Q: The target is a DUF995 domain-containing protein from Hyphomicrobiales: MKFRLSVTALFFTCVPLSTTLSATLPEGATELSSQEVRSMYEGKSSDWKSVRIFFASDGSAKMVRKDKKAYGEGNWKVSGNKMCLTIETVQVASGKKQKVDDCYTWHKSGEKYFMRWSGDEAKADAYRDNEPSRLSKGDRVSKEFAGLKK

The starting minibinder is: NKKIKKQIKKFRERYNDLDQAVNSVGGHITKKTRKKARKELNKLLDELEEFYDTAGLSEKLGKQVVKIAKEAQALLAEL

Structure prediction before any mutation:
């Protein structure tokens, strides 16, 4: 039996994520201060591709996957123009744990903000310019986190 | 059959590891990681098809293999 035959025809959808949202940092862009970076995250929840994360004012963080397959908790901190996140994730189905460390470096130019993920640090064109719109005030994570952890 | 159940568990674990690698906490993966994940998912699907066709699976165990294959196909389609 060929698993691929029956599925391929229906969706299409396709979306080749052919274009990453990446940019070169504009000339004259400046680093955000630690206070500005902290204000970007504190008391807010992210709405990222696969996860939501709440950034509590005490430096704690909680994470859920949108598809409910994993949850996590850990800490976030700001150093210079950089936010660093350390989270231990747990797969719901297996209990398997993984530790994840990521940092996000911020610049601004005029009213625009530019962010680079630490996995892309070696690339000059790895900045993204739409990231503040993915953060909004309030905790939209902790209730589902508690439910997945049970 | 214990050997068959053990192999299905190994397939499930491979899928779970790929799913976790692609759906990292930050929501970001490199192009290199995406390309490697596509390759590994295609390899997993080929192995699942061969196993389904050759291992003499009961209806119940065959359904478990098909479920893993459908999940792997869905993950590949998102990449």
């Amino acid at each position: 039996m060929k698993f691929r035959l029956s599925v391929t025809a229906l969706f299409f959808t396709c979306v080749p994520l052919s274009t990453t949202l990446s940019a070169t940092l504009p000339e004259g862009a400046t680093e955000l201060s630690s206070q500005e970076v902290r204000s970007m995250y504190e008391g807010k929840s992210s709405d990222w591709k696969s996860v939501r994360i709440f950034f509590a004012s005490d430096g704690s963080a909680k994470m859920v996957r949108k598809d409910k397959k994993a949850y996590g908790e850990g800490n976030w901190k700001v150093s210079g123009n950089k936010m660093c996140l350390t989270i231990e994730t747990v797969q719901v189905a297996s209990g398997k744990k993984q530790k994840v460390d990521d940092c996000y470096t911020w610049h601004k130019s005029g009213e625009k903000y530019f962010m680079r993920w630490s996995g892309d640090e070696a690339k000059a064109d790895a900045y993204r310019d739409n990231e503040p719109s993915r953060l909004s005030k309030g905790d939209r994570v902790s209730k589902e986190f508690a439910g997945l952890k049970k | 059959n214990k050997k068959i159940k053990k192999q299905i568990k190994k397939f499930r674990e491979r899928y779970n590891d790929l799913d976790q690698a692609v759906n990292s906490v930050g929501g970001h993966i490199t192009k290199k990681t995406r390309k490697k994940a596509r390759k590994e998912l295609n390899k997993l699907l080929d192995e699942l098809e061969e196993f389904y066709d050759t291992a003499g699976l009961s209806e119940k165990l065959g359904k478990q293999v098909v479920k893993i294959a459908k999940e792997a196909q869905a993950l590949l389609a998102e990449l």

A: Every structure and outcome here reflects a computed picture of the interface, not a laboratory measurement.

Q: What do Val25Trp and His28Arg do, in the loop after the binder's first helix?

A: Predicted binding stays about level, so the starting design remains the incumbent. Valine touched the target's Val100; tryptophan also reaches Ile53, Leu85 and Ile87 and hydrogen-bonds to Asp102. Arginine keeps histidine's packing on target Trp117 and pairs with Glu131, but trades a hydrogen bond to Arg128 for like-charge proximity. Gains and costs may cancel.

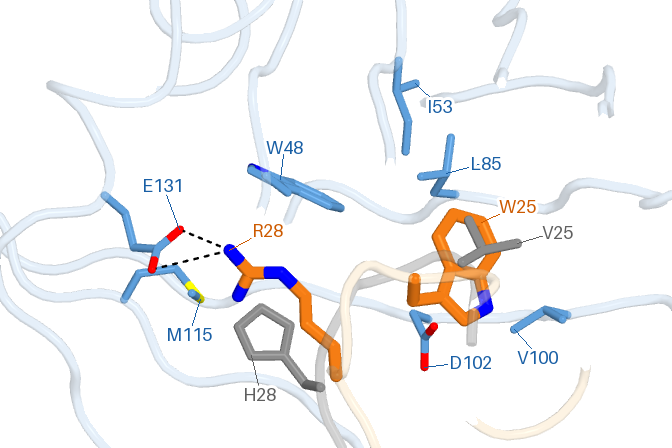
Val25Trp and His28Arg by target Ile53, Val100 and Glu131, with old side chains gray, new ones orange and target residues blue. These views use one predicted model apiece and draw its polar contacts as dashes; only those that persist from model to model count as bonds in the text.

Q: And Leu48Asn in helix 2 with Gln73His in helix 3?

A: The pair is predicted to be harmless, and the incumbent stays. The pose shifts, and the binder's Leu48 and Tyr52 contacts with target Phe3 disappear, as does Gln73's faint touch on target Val7. That packing seems dispensable.

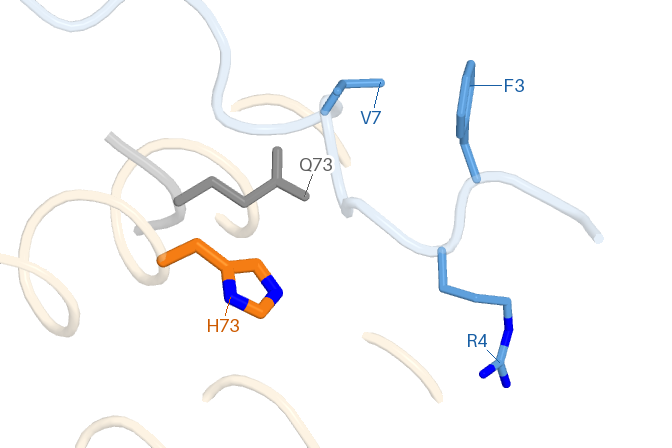
Gln73His near target Phe3, Arg4 and Val7.

Q: What about Asn23Gln in the loop with Leu48Lys?

A: Predicted affinity is lower, and the mutant cannot be placed reliably. Asn23 hydrogen-bonded to target Ser50 and lay against Arg65. Since position 48 tolerated losing leucine, the longer amide may be responsible, though lysine could also contribute.

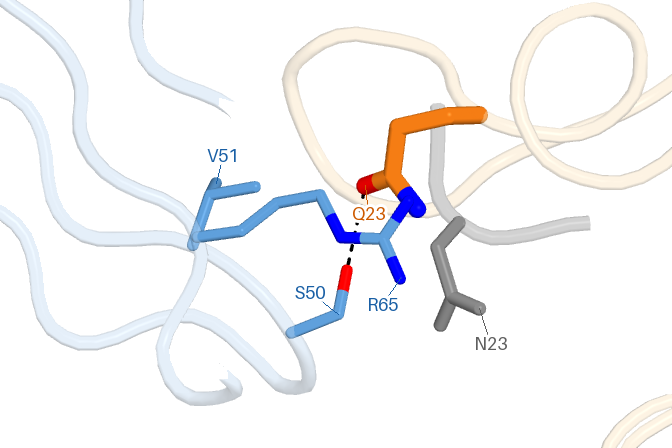
Asn23Gln beside target Ser50, Val51 and Arg65.

Q: How does Asn16Asp in helix 1 fare with Thr30Ser in the loop?

A: The modelled interface improves, making this the incumbent. Position 16 only grazes target Gln91 either way, while the smaller serine settles against target Trp117, which threonine merely brushed. The binder's Asp17 also gains a hydrogen bond to target Gln91. Neither mutation can be credited alone.

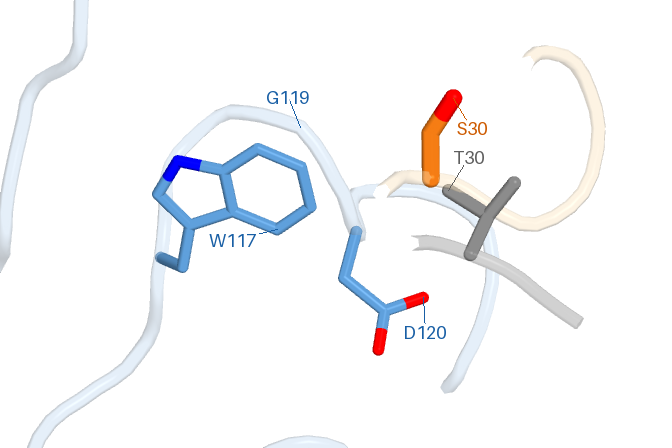
Thr30Ser near target Trp117, Gly119 and Asp120.

Q: Suppose Asp16Asn is combined with Ser24Gly in the loop?

A: Predicted affinity hardly moves, and the incumbent holds. Both positions only skim the target before and after. Ser30's packing on target Trp117 lapses, so that contact alone probably doesn't explain the previous gain.

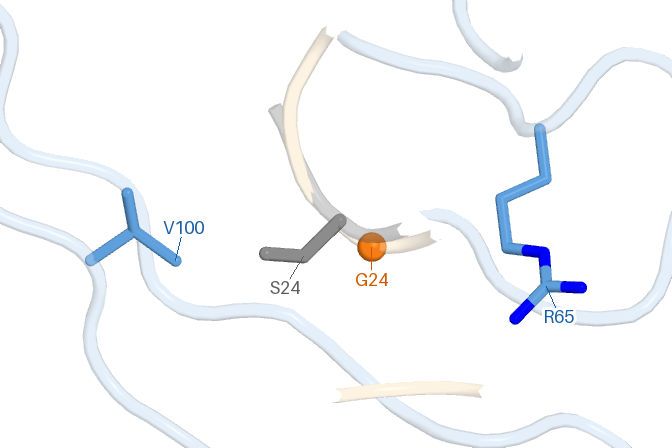
Ser24Gly near target Arg65 and Val100.

Q: What follows from Ser24Trp with Tyr52Asp in helix 2?

A: They are predicted to destabilize the complex. Tryptophan reaches target Ile53, Met63, Ile87 and Val100, far more than serine did, but aspartate gives up tyrosine's packing on target Met1 and Phe3. The pose shifts and the binder's Asp46 loses its salt bridge to target Arg4. Added burial may not repay that rearrangement.

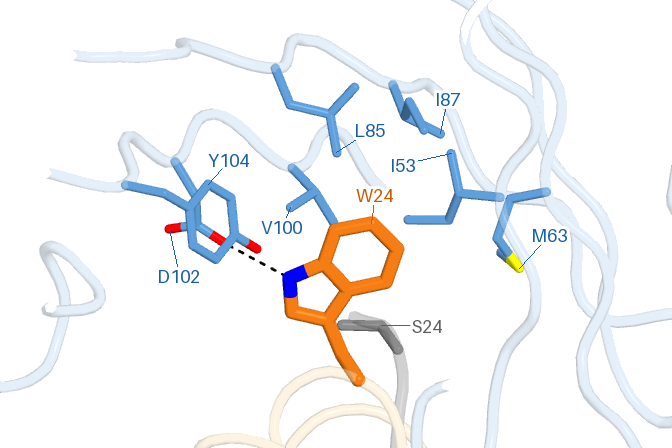
Ser24Trp among target Ile53, Met63, Ile87 and Val100.

Q: How about Gln20Lys in helix 1 with His28Pro?

A: Predicted binding is much weaker, with no trustworthy placement. Gln20 hydrogen-bonded to target Arg65 and Thr89, and His28 lay against target Trp117 and Arg128. Lysine cannot accept hydrogen bonds and proline lacks histidine's polar ring, so either could be costly.

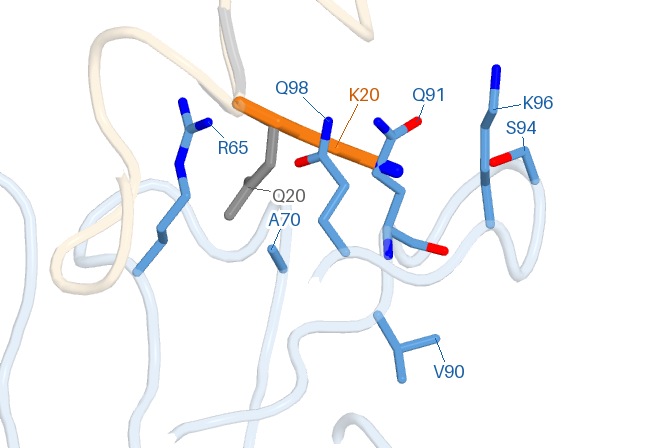
Gln20Lys, overlaid on the earlier pose, near target Arg65, Gln91 and Lys96.

Q: And Val25Ala with Tyr52Trp?

A: The modelled interface is about as good, leaving the incumbent in place. Alanine surrenders valine's contact with target Val100, while tryptophan covers target Met1 and Phe3 as tyrosine did. Position 25 appears tolerant of size.

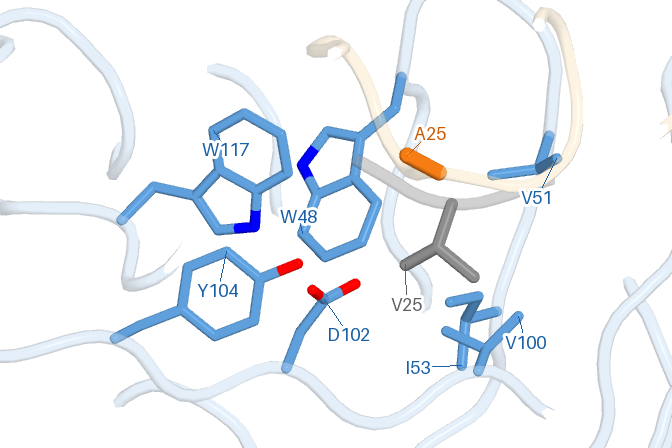
Val25Ala near target Val51, Ile53 and Val100.

Q: What happens with Ala21Val in helix 1 and Gly27Pro in the loop?

A: Predicted binding is much stronger, and this mutant becomes the incumbent. Glycine made only glancing contact; proline nestles against target Trp48, Tyr104 and Trp117, and its backbone hydrogen-bonds to Lys49 and Arg134. Proline suits aromatic faces and stiffens loops, making it the likelier cause. Val21 lacks even alanine's brush with target Gln98, although an indirect effect is possible.

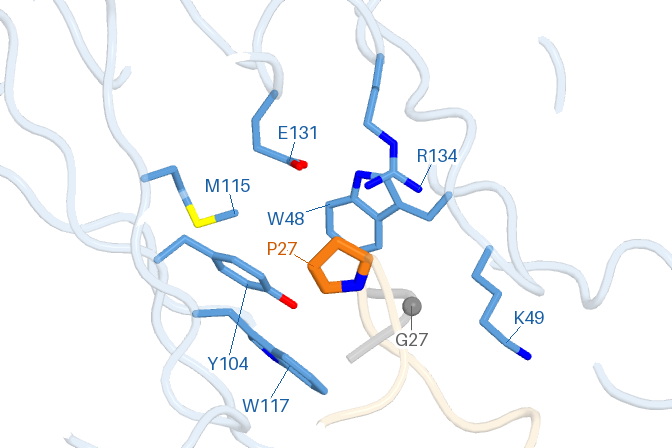
Gly27Pro with target Trp48, Lys49, Tyr104 and Trp117.

Q: What of Gln20Lys paired with Ala77Gly in helix 3?

A: The pair is predicted to be very harmful, and the binder's position becomes uncertain. Gln20 lay against target Gln91 and hydrogen-bonded to Gln98, whereas Ala77 had no lasting contact. Both Lys20 mutants fare badly, suggesting repulsion from target Arg65 and Lys96, though glycine may also loosen the helix.

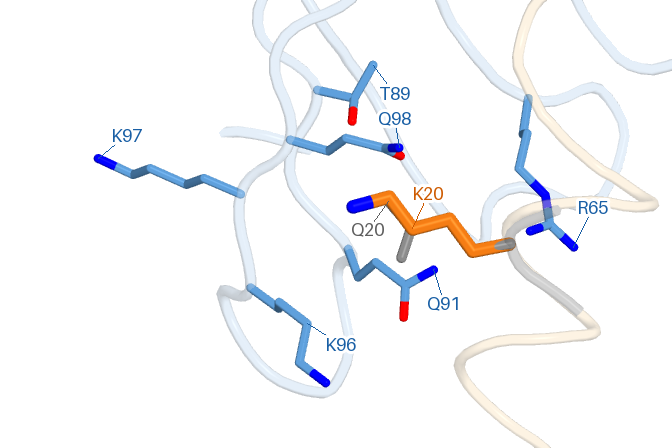
Gln20Lys, overlaid on the earlier pose, near target Arg65, Lys96 and Gln98.

Q: Do Lys5Glu in helix 1 and Val66Glu in helix 3 matter?

A: They are predicted to be harmless, and the incumbent is retained. Position 5 stays clear of the target. Glu66 meets target Met1 and Phe3, where valine had no persistent contact, without evident benefit.

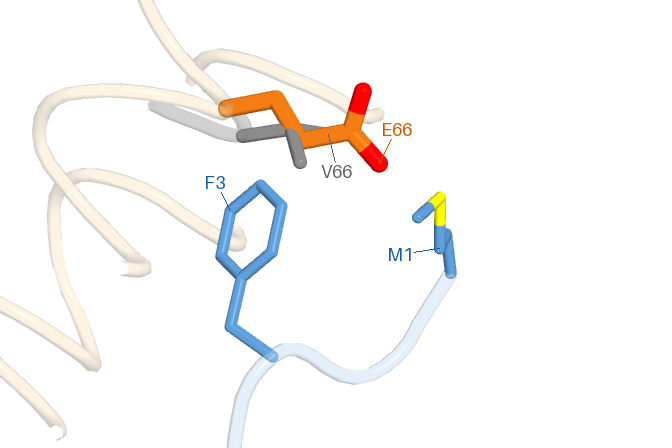
Val66Glu beside target Met1 and Phe3.

Q: What do the loop mutations Gly26Ser and Pro27Leu bring?

A: The modelled interface deteriorates sharply. Serine adds a hydrogen bond to target Asp102, and leucine still touches target Trp48 and Tyr104, but proline's Trp117 packing and Lys49 backbone bond are gone. The loop may depend on the shape that glycine and proline allow.

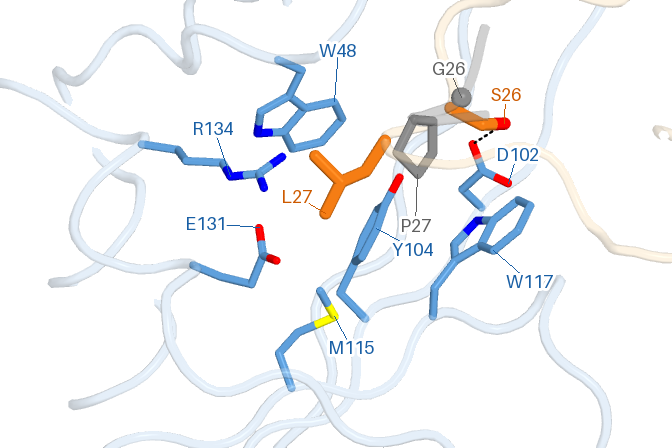
Gly26Ser and Pro27Leu near target Trp48, Asp102, Tyr104 and Trp117.

Q: And further along the loop, Ile29Met with Ser30Asp?

A: Predicted affinity is far lower. Methionine loses isoleucine's packing on target Lys49, and the binder's Val22 and Pro27 lose their backbone bonds to it. Aspartate touches target Trp117 but places a negative charge beside Asp120, where serine was neutral. Both mutations plausibly hurt.

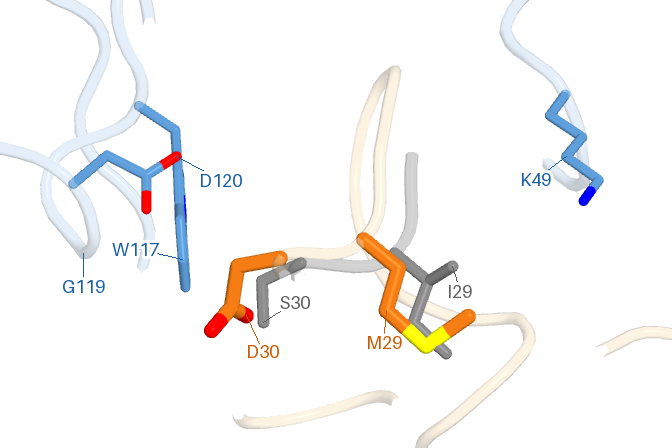
Ile29Met and Ser30Asp near target Lys49, Trp117 and Asp120.

Q: How does Asp19Gln in helix 1 go with His28Asp?

A: Together they are predicted to destabilize the complex greatly. Neutral glutamine forfeits Asp19's salt bridge to target Arg65. Asp28 pairs with target Lys49, which apparently cannot make up for that or for histidine's lost packing on Trp117 and hydrogen bonds to Asp120 and Arg128.

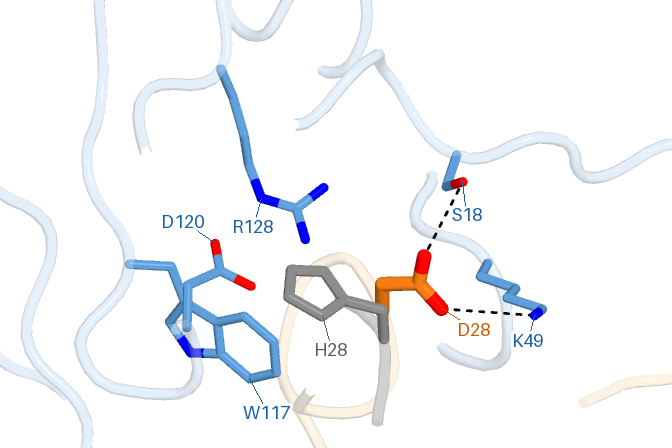
His28Asp near target Lys49, Trp117, Asp120 and Arg128.

Q: What about Asn23Tyr and Ser30Tyr?

A: Predicted binding weakens greatly, and no dependable arrangement emerges. Asn23 sat against target Ser50 and Arg65, and Ser30 at the edge of target Trp117. Large rings may crowd either spot, but there are no modelled contacts to confirm it.

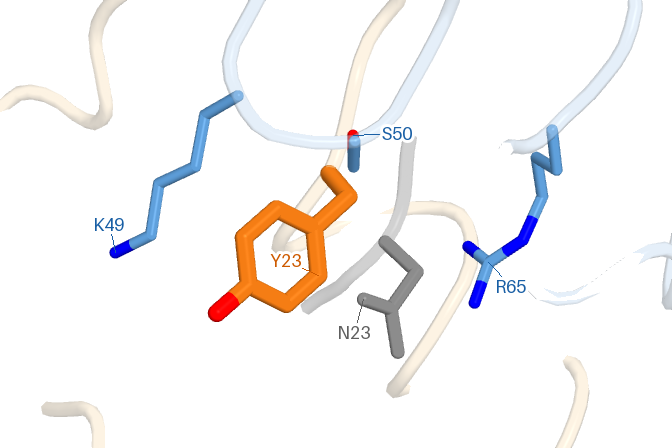
Asn23Tyr near target Lys49, Ser50 and Arg65.

Q: And Asn23Ser with Leu79Asp at the binder's C-terminus?

A: This mutant's predicted affinity is much lower. Serine still touches target Arg65 but loses the Ser50 hydrogen bond, and two backbone bonds to target Lys49 vanish. Position 79 has no stable contact either way. With longer, bulkier and shorter replacements all in poorer mutants, asparagine's particular fit probably matters.

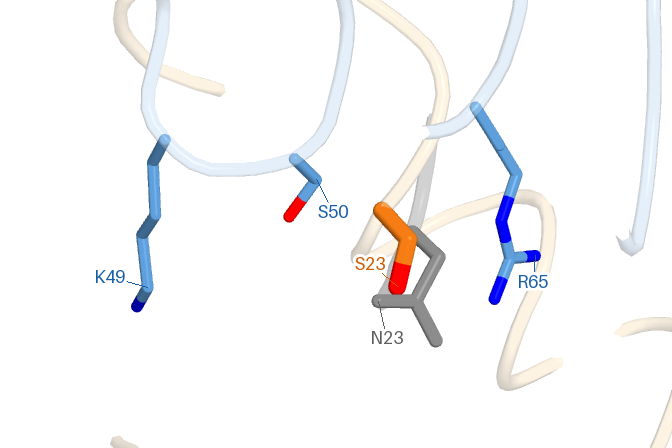
Asn23Ser beside target Lys49, Ser50 and Arg65.

Q: What comes of Val22Asn, at the end of helix 1, with Val25Tyr?

A: The modelled interface deteriorates badly. Tyrosine leaves valine's place on target Met63 and Val100 for Trp48, Phe55 and Tyr104. Asn22 touches target Arg65 instead of bonding through its backbone to Lys49, the pose moves, and the binder's Asn23 loses target Ser50. Since tryptophan was tolerated at 25 before Pro27 arrived, bulk alone is a doubtful explanation.

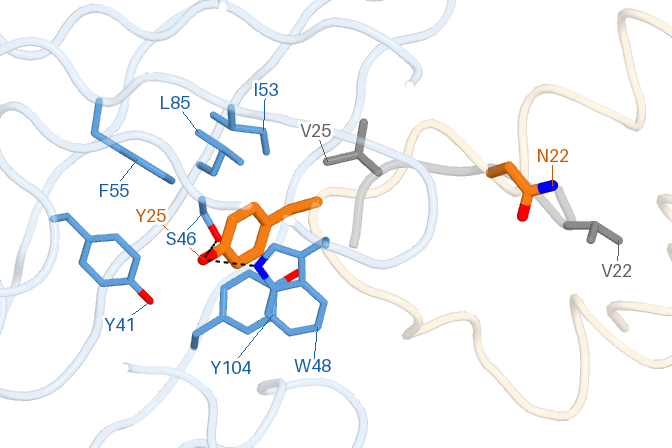
Val22Asn and Val25Tyr near target Trp48, Phe55 and Tyr104.

Q: And Asp19Tyr with His28Val?

A: They are predicted to be very harmful, leaving the binding mode unresolved. Tyrosine cannot form aspartate's salt bridge to target Arg65, nor valine histidine's side-chain bonds to target Asp120 and Arg128. Either loss could be responsible.

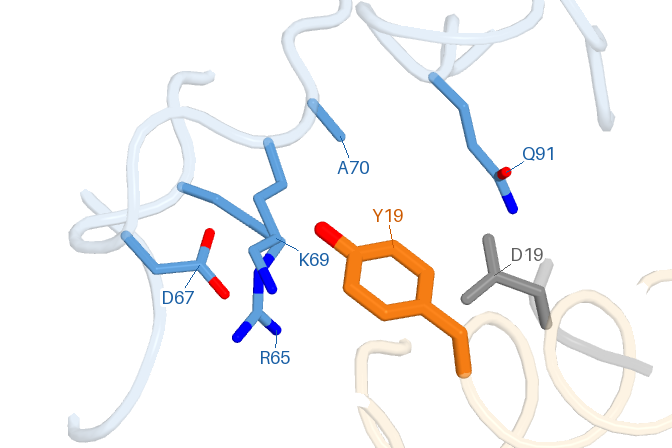
Asp19Tyr near target Arg65, Asp67 and Lys69.

Q: Which design comes out best overall?

A: The incumbent carrying Asn16Asp, Ala21Val, Gly27Pro and Thr30Ser, with a confidently modelled interface and far stronger predicted binding than the start: NKKIKKQIKKFRERYDDLDQVVNSVGPHISKKTRKKARKELNKLLDELEEFYDTAGLSEKLGKQVVKIAKEAQALLAEL

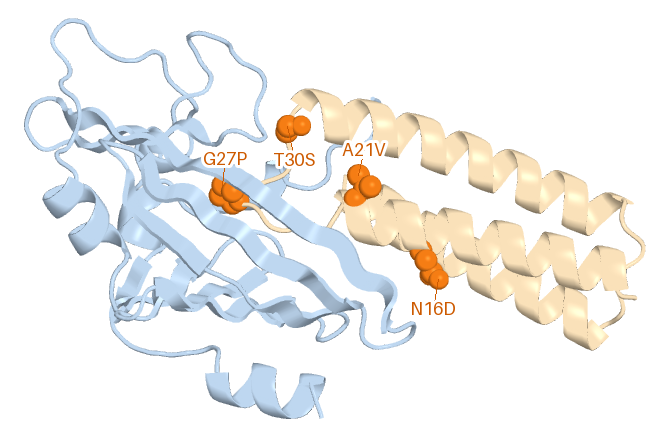
The final complex, with the target pale blue, the binder pale orange and the changed side chains as orange spheres.

Q: What does this target want from a binder?

A: The predictions favor an interface carried by the end of helix 1 and the following loop, although paired mutations make each preference an inference. They favor glycine at 26 and proline at 27, against target Trp48, Tyr104 and Trp117, then histidine at 28 reaching Asp120 and Arg128. Ile29 and Val22 engage target Lys49, and small, neutral serine suits position 30. Acidic Asp17 and Asp19 complement target Lys96 and Arg65, while the amides of Gln20 and Asn23 bond to target Gln98 and Ser50.

The predictions argue against lysine at 20, replacing Asn23, losing the charge at 19, and acids at 28 or 30. Large aromatics at 24 or 25 add contacts without a predicted gain, and packing on target Phe3 appears optional.